Side-chain variants of a minibinder against a bacterial nicotinamidase-related amidase

The starting design was an 81-residue minibinder with three helices, modelled against a bacterial nicotinamidase-related amidase. It lay mostly across target loops, with its first helix supplying much of the contact. All structures and outcomes here reflect a computational prediction of the interface, and none was measured in a laboratory.

Target sequence: MALTTLDPITALIVIDLQSGLMGWPFAHPIGDIVARAAALGAAFRRRGLPVALVNVDGSSPGRTEQAPRQGNPNGNPIGNPFGGPLPEGWTDLIPELDRQPSDIVVTKRTRGAFASTDLESLLRARGVTQVVIAGVATAGGVESTARQAYEAGFNVTLAIDAMTDARPHAHAYSIEHVFPRLGETGSTQAIIDLVERTDAHELA

Starting design: MSEEDKKRLAELRAIISRDFDGLHALYDAARKAGKTDSPEVKAAQKAVFDEFMSAAAEYKEISGEDLSQDNYLSDDGVLDN

Backbone model:
């Protein structure tokens, strides 16, 4: 059994379900991924647990073998292939996430959600000790966020049916060989069942 | 770099830019129509993506610049660790 429990103050982190990324040929039907992430969000909000909605805007500063070397001097361009401004609306969180005023919203500029944002401080201020992670891409921003959360000392749960990647083998590798070393994996429904037990939010 | 290469790179830039914008526009239109996972939309997304990746590969052959970042790879992608 991969999933055992959730801490009383657990936050949901939804990675990069934003307009500009939804058109990629993900390995799984994106409508199903979005619906499951939204269901997680609704369940967390019903229990008064934090929901963090993350988008990405900009490029990592570091030079890589895949970073453009001519025409894009800023290194690894996330999104625009030529390093220019993103199209209008490209970073907009999709409406299906049903963003609420109580949600934490952060914009990351790297693959992981913690490294370039105040997300850790915002979660700790709310007493969060565990995170549930969903969104895209499994072996990219999702995995990087999971690694950062583990290093920061959070208990980590991966909602593995609420995430996808354009690379089916990378998705499978992360779930099988990476995530078990960072935390626990579970389905959206199994996580919702745990969240909806009455004691999840008593330690606020 | 030859004039033929410069002309081809300009053509490839136009294709890559159009397809980058087109994937976003295609999803947005499909979502508004309630058809994000319909066979027609998925086929159109695949066609645009395949053209994008083919153009990026040729662009790399000519220029040495790899425009296939993490989210553009399909079967043999490099992990971001």
């Amino acid at each position: 059994m991969a999933l055992t429990t959730l801490d009383p103050i657990t936050a949901l982190i939804v990675i990069d379900l934003q307009s500009g990324l939804m058109g990629w040929p993900f390995a799984h039907p994106i409508g199903d991924i979005v619906a499951r992430a939204a269901a997680l969000g609704a369940a967390f909000r019903r229990r008064g647990l934090p929901v963090a909605l993350v988008n990405v805007d900009g490029s990592s500063p570091g030079r890589t073998e895949q970073a453009p070397r001519q025409g894009n001097p800023n290194g690894n361009p996330i999104g625009n292939p030529f390093g220019g401004p993103l199209p209008e609306g490209w970073t907009d969180l999709i409406p299906e996430l049903d963003r609420q005023p109580s949600d934490i919203v952060v914009t990351k500029r790297t693959r992981g959600a913690f490294a370039s944002t105040d997300l850790e401080s915002l979660l700790r201020a709310r007493g969060v000790t565990q995170v549930v992670i969903a969104g895209v891409a499994t072996a990219g921003g999702v995995e990087s966020t999971a690694r950062q959360a583990y290093e920061a000392g959070f208990n980590v749960t991966l909602a593995i049916d609420a995430m996808t990647d354009a690379r089916p083998h990378a998705h499978a590798y992360s779930i099988e060989h990476v995530f078990p070393r960072l935390g626990e994996t579970g389905s959206t429904q199994a996580i919702i069942d745990l969240v909806e037990r009455t004691d999840a939010h008593e330690l606020a | 770099m030859s004039e033929e290469d410069k002309k081809r790179l300009a053509e490839l830039r136009a294709i890559i830019s159009r397809d980058f914008d087109g994937l976003h526009a295609l999803y947005d239109a499909a979502r508004k129509a309630g058809k994000t996972d319909s066979p027609e939309v998925k086929a159109a997304q695949k066609a645009v993506f395949d053209e994008f990746m083919s153009a990026a590969a040729e662009y790399k052959e000519i220029s040495g610049e790899d425009l296939s970042q993490d989210n553009y790879l399909s079967d043999d992608g490099v992990l971001d660790n």

On the binder's first helix, Phe20 sat among target residues including Pro81, Leu86 and Trp90. On the second, Phe49 and Phe52 met target Trp24, while the short third helix and the tail reached toward target Arg111 and Arg167. Each variant was compared with the reference, meaning the best design so far, initially this one.

Changing aspartate 80 to glutamate, in the binder's tail, was expected to make little difference. Neither acidic side chain held a steady contact with the target, so the added length apparently had nothing to engage, although the binder shifted.

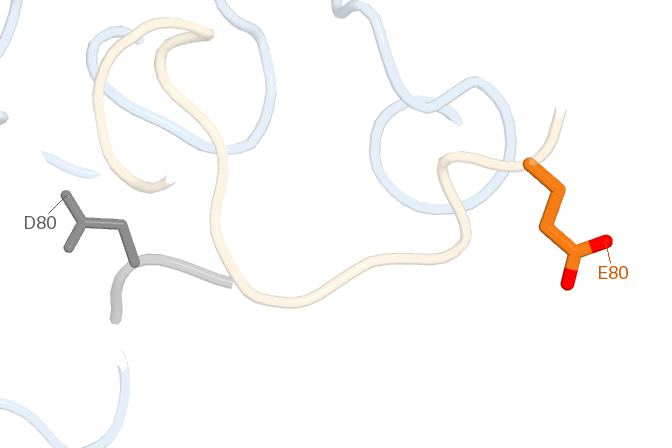
Aspartate 80 to glutamate, with the old side chain gray and the new one orange; target residues, blue in close-ups, are too distant to appear here. The close-ups each come from a single predicted structure, whose polar contacts are dashed; the description keeps to bonds found in a majority of the models.

Aspartate 75 to arginine, in the third helix, was also predicted to be neutral. The aspartate had no stable partner and the arginine only grazed target Gln66, suggesting that charge here mattered little in this pose.

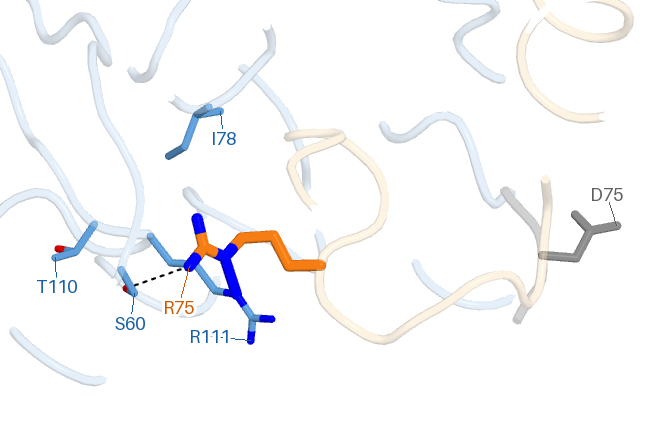
Aspartate 75 to arginine, with target Ser60, Ile78, Thr110 and Arg111.

One variant combined phenylalanine 20 to histidine, in the first helix, with glutamine 45 to leucine, in the second. It was expected to hurt. The smaller, more polar histidine hydrogen-bonded to the backbone of target Gly79 and Asn80 but gave up Leu86 and Pro87. Binder Leu45 lost the glutamine's faint contact with target Met22 and Gly23. Reduced hydrophobic packing was a plausible cause, though this variant alone could not separate the edits.

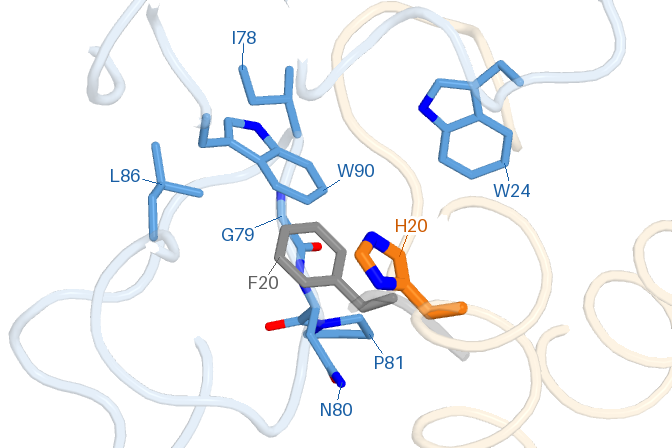
Phenylalanine 20 to histidine, with target residues including Gly79, Asn80, Pro81, Leu86 and Trp90.

Leucine 67 to tryptophan, in the loop before the third helix, was expected to hurt. The leucine had rested against target Pro68, Pro81 and Phe82, whereas the variant could not be placed reliably. The bulky indole may not have fitted that space.

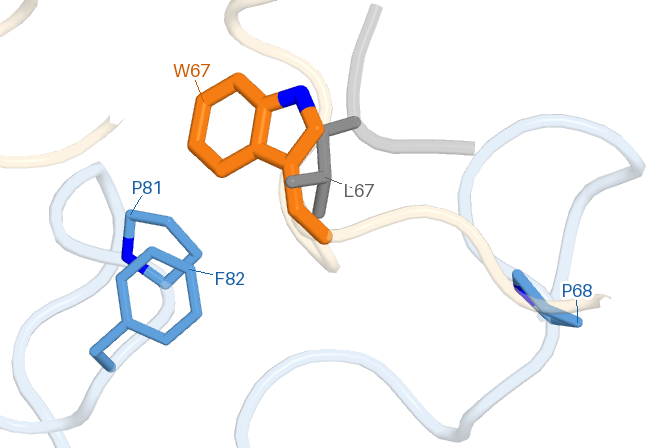
Leucine 67 to tryptophan, with target Pro68, Pro81 and Phe82.

In the tail, leucine 79 to arginine left predicted binding about the same. The binder moved and its packing against target Ala170 and Tyr173 disappeared, which suggested that this contact had contributed little.

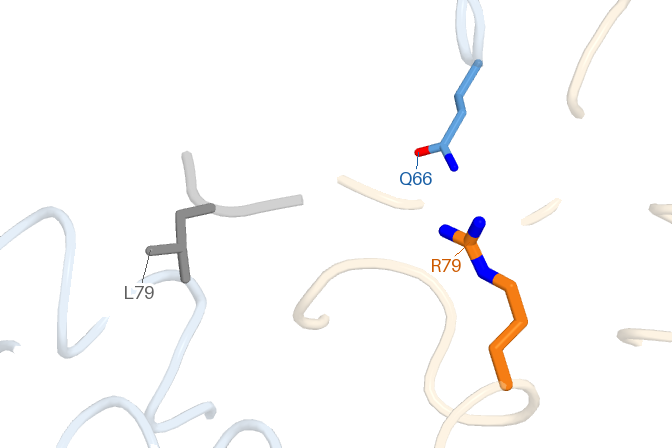
Leucine 79 to arginine, with target Gln66.

Arginine 31 to valine, in the first helix, was expected to hurt binding. The arginine had lain against target Pro95 and formed a salt bridge with Glu96. The short, uncharged valine reached neither, a likely reason for the decline.

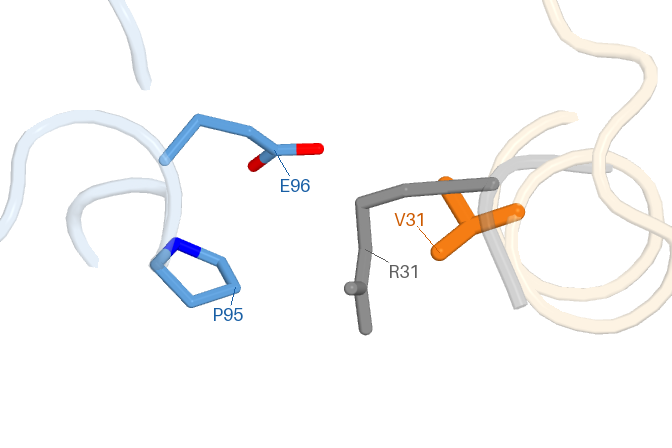
Arginine 31 to valine, with target Pro95 and Glu96.

For aspartate 80 to serine, no real change was expected. Like the aspartate, the small polar serine found no lasting target partner in this part of the tail.

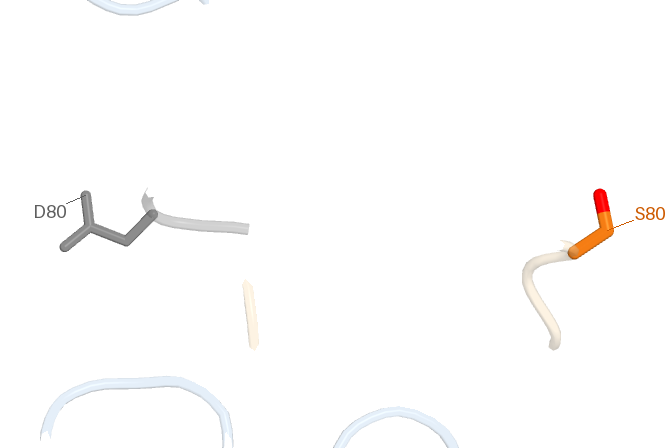
Aspartate 80 to serine, with no target residue near enough to draw.

Glutamine 45 to leucine, now on its own, was expected neither to help nor to hurt. The leucine settled against target Gly23, while binder Arg31 and Asp37 lost contacts as the pose changed. This pointed to the histidine at position 20 as the probable liability in the earlier pair.

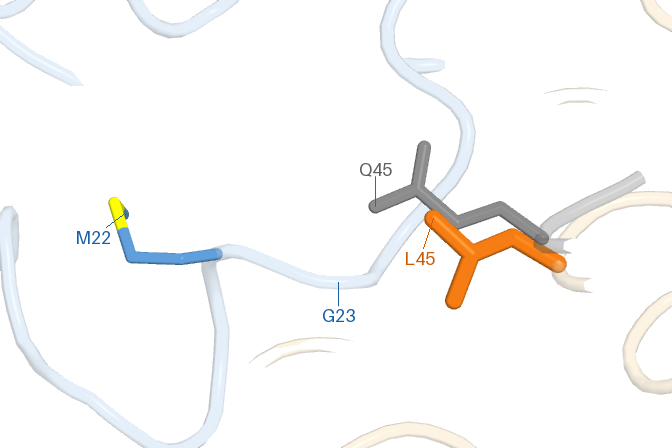
Glutamine 45 to leucine, with target Met22 and Gly23.

Histidine 24 to aspartate, in the first helix, came with glycine 77 to threonine, in the tail. Together they were expected to hurt greatly. The histidine had contacted target Ser19, Gly20 and Trp90, and the glycine had only brushed His169. No dependable pose emerged for the variant. A carboxylate may have been a poor substitute for a ring beside target Trp90, or threonine may have restricted the tail, but neither edit was isolated.

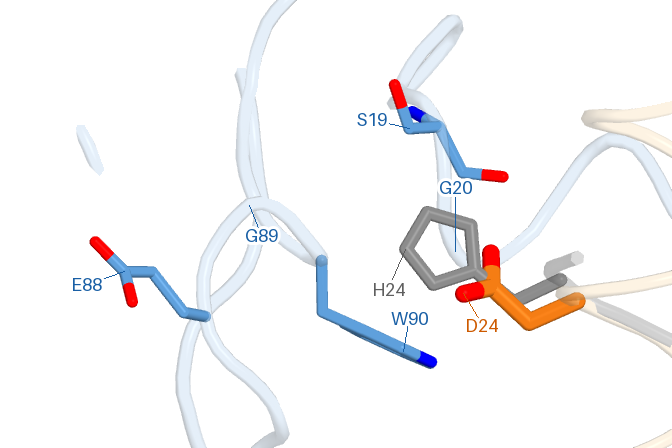
Histidine 24 to aspartate, with target Ser19, Gly20, Glu88, Gly89 and Trp90.

Pairing phenylalanine 49 to methionine, in the second helix, with leucine 67 to tyrosine was likewise expected to hurt severely. Binder Phe49 had covered target Trp24 and Pro25, and the variant's placement was too uncertain to assign new contacts. Both variants with an aromatic residue at position 67 thus fared poorly, consistent with limited room, though losing the ring at 49 could also have contributed.

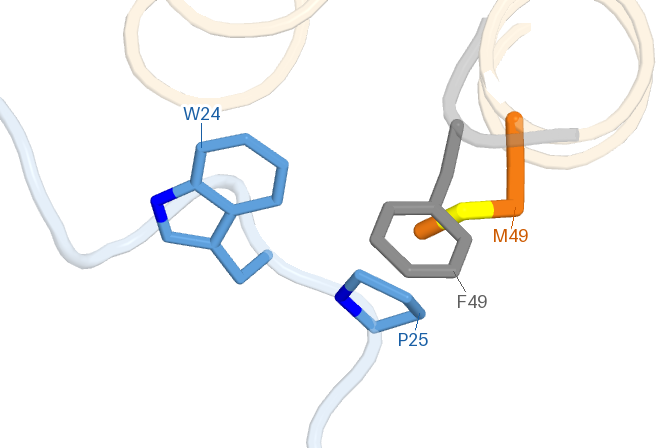
Phenylalanine 49 to methionine, overlaid on the reference pose, with target Trp24 and Pro25.

Aspartate 76 to leucine, in the third helix, together with aspartate 80 to serine, was expected to help, and this variant became the reference. Where Asp76 had only skimmed target His169, the leucine lay against Leu21 and Val56 in a shifted pose. Binder Ser80 lightly touched target Ala166 and Arg167, and binder Asn71 gained hydrogen bonds to the target backbone at Ser60 and Gly62. Because the serine alone had been neutral, the gain probably came from the leucine finding a hydrophobic patch, although the edits may have cooperated.

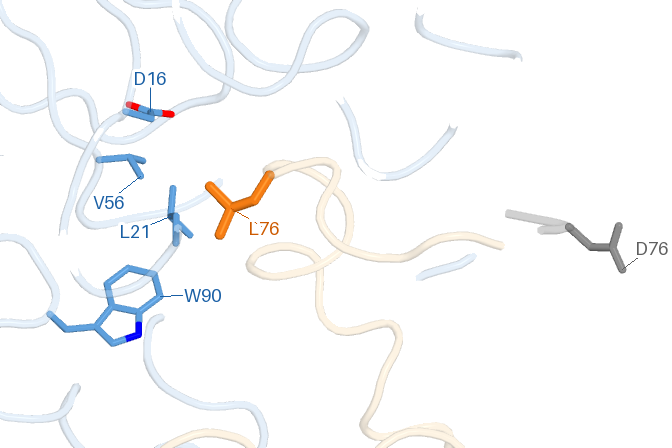
Aspartate 76 to leucine, with target Asp16, Leu21, Val56 and Trp90.

On this reference, aspartate 75 to arginine was tried again and was expected to hurt. In the altered pose, the aspartate had hydrogen-bonded to target Ser60 and formed a salt bridge with Arg111. The positive arginine could not replace that charge pairing and lay against target Ala67 and Pro81 instead. A previously harmless edit had apparently become costly once the residue had partners.

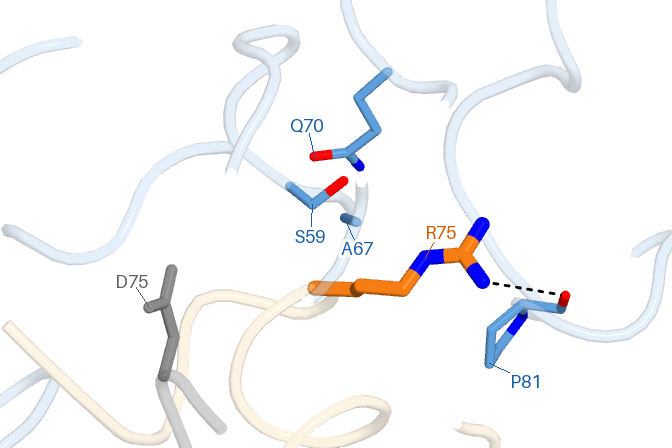
Aspartate 75 to arginine, with target Ser59, Ala67, Gln70 and Pro81.

Valine 41 to tyrosine, in the second helix, was expected to help and was carried forward. The valine had made no consistent contact, and the longer tyrosine just reached target Met22 and Gly23. As the binder resettled, its Gln45 gained a hydrogen bond to the backbone of target Gly23. The tyrosine's own slight contact did not readily explain the gain.

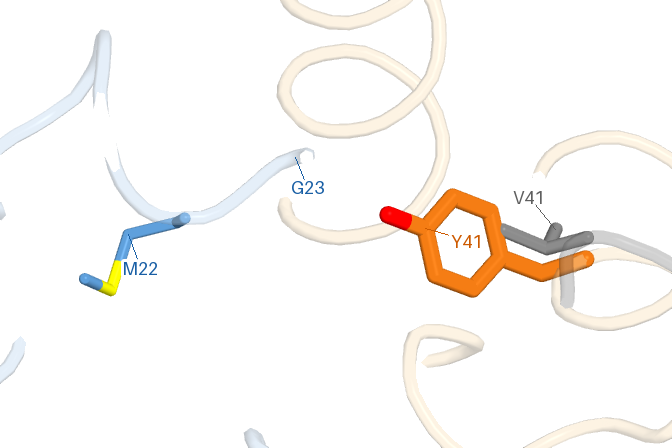
Valine 41 to tyrosine, with target Met22 and Gly23.

In the third helix, tyrosine 72 to valine was expected to help, and it too joined the reference. The tyrosine had been lying against target Leu21, Val56 and Trp90, whereas the valine met Pro81. The pose shifted, bringing binder Ser17 and Phe20 onto target Phe82 while some other contacts lapsed. The smaller side chain may have let the surrounding interface seat better.

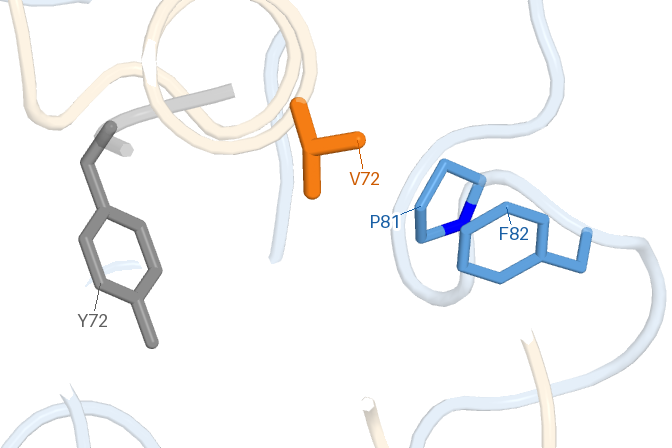
Tyrosine 72 to valine, with target Pro81 and Phe82.

Leucine 23 to glutamine, in the first helix, was expected to hurt. The leucine had pressed against target Trp24, which the glutamine hardly reached, and binder Gln45 lost its hydrogen bond to target Gly23. A polar amide was presumably a poorer partner for the indole ring.

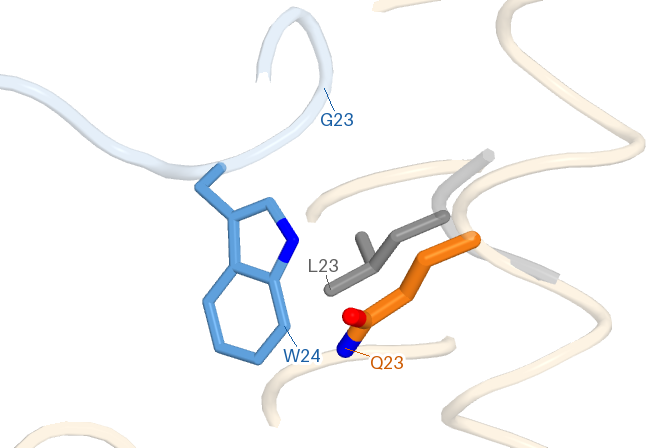
Leucine 23 to glutamine, with target Gly23 and Trp24.

Phenylalanine 49 to leucine was expected to hurt as well. Both side chains contacted target Trp24 and Pro25, although binder Phe20 lost touch with target Pro81. The unchanged partners left the cause unclear, but a flat aromatic ring may have covered them better.

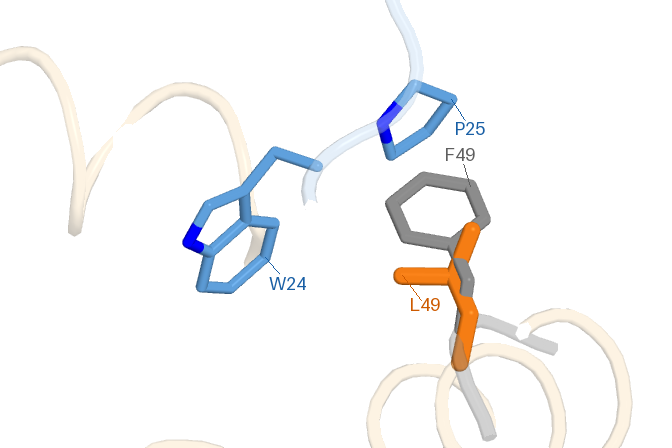
Phenylalanine 49 to leucine, with target Trp24 and Pro25.

The best design overall carried valine 41 to tyrosine, tyrosine 72 to valine, aspartate 76 to leucine and aspartate 80 to serine. It ranked far above the start, with a confidently predicted interface.

Final design: MSEEDKKRLAELRAIISRDFDGLHALYDAARKAGKTDSPEYKAAQKAVFDEFMSAAAEYKEISGEDLSQDNVLSDLGVLSN

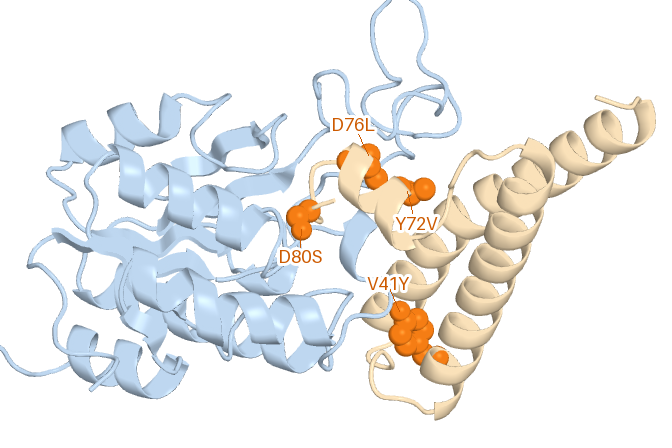
The final complex, with the target pale blue, the binder pale orange and the side chains that differ from the start as orange spheres.

For this target, the predictions favored nonpolar cover over Trp24, Pro81, Phe82 and Trp90. On the binder, that meant phenylalanines at 20 and 49, leucines at 23, 67 and 76, and a compact valine at 72, with tyrosine preferred at the peripheral position 41. In the final pose, binder Leu76 had moved to target Gly79, Pro81 and Trp90. Around this core, binder His24 hydrogen-bonded to target Ser19, Arg31 reached target Pro95, Asp75 now paired with target Arg69, and Ser80 hydrogen-bonded to target Arg167.

The predictions disfavored a polar residue at 23, a short one at 31, loss of the ring at 49, aromatic bulk at 67, and a positive charge at 75 once that position was engaged. With less certainty, because the edits came in pairs, they also argued against histidine at 20 and against aspartate at 24 combined with threonine at 77.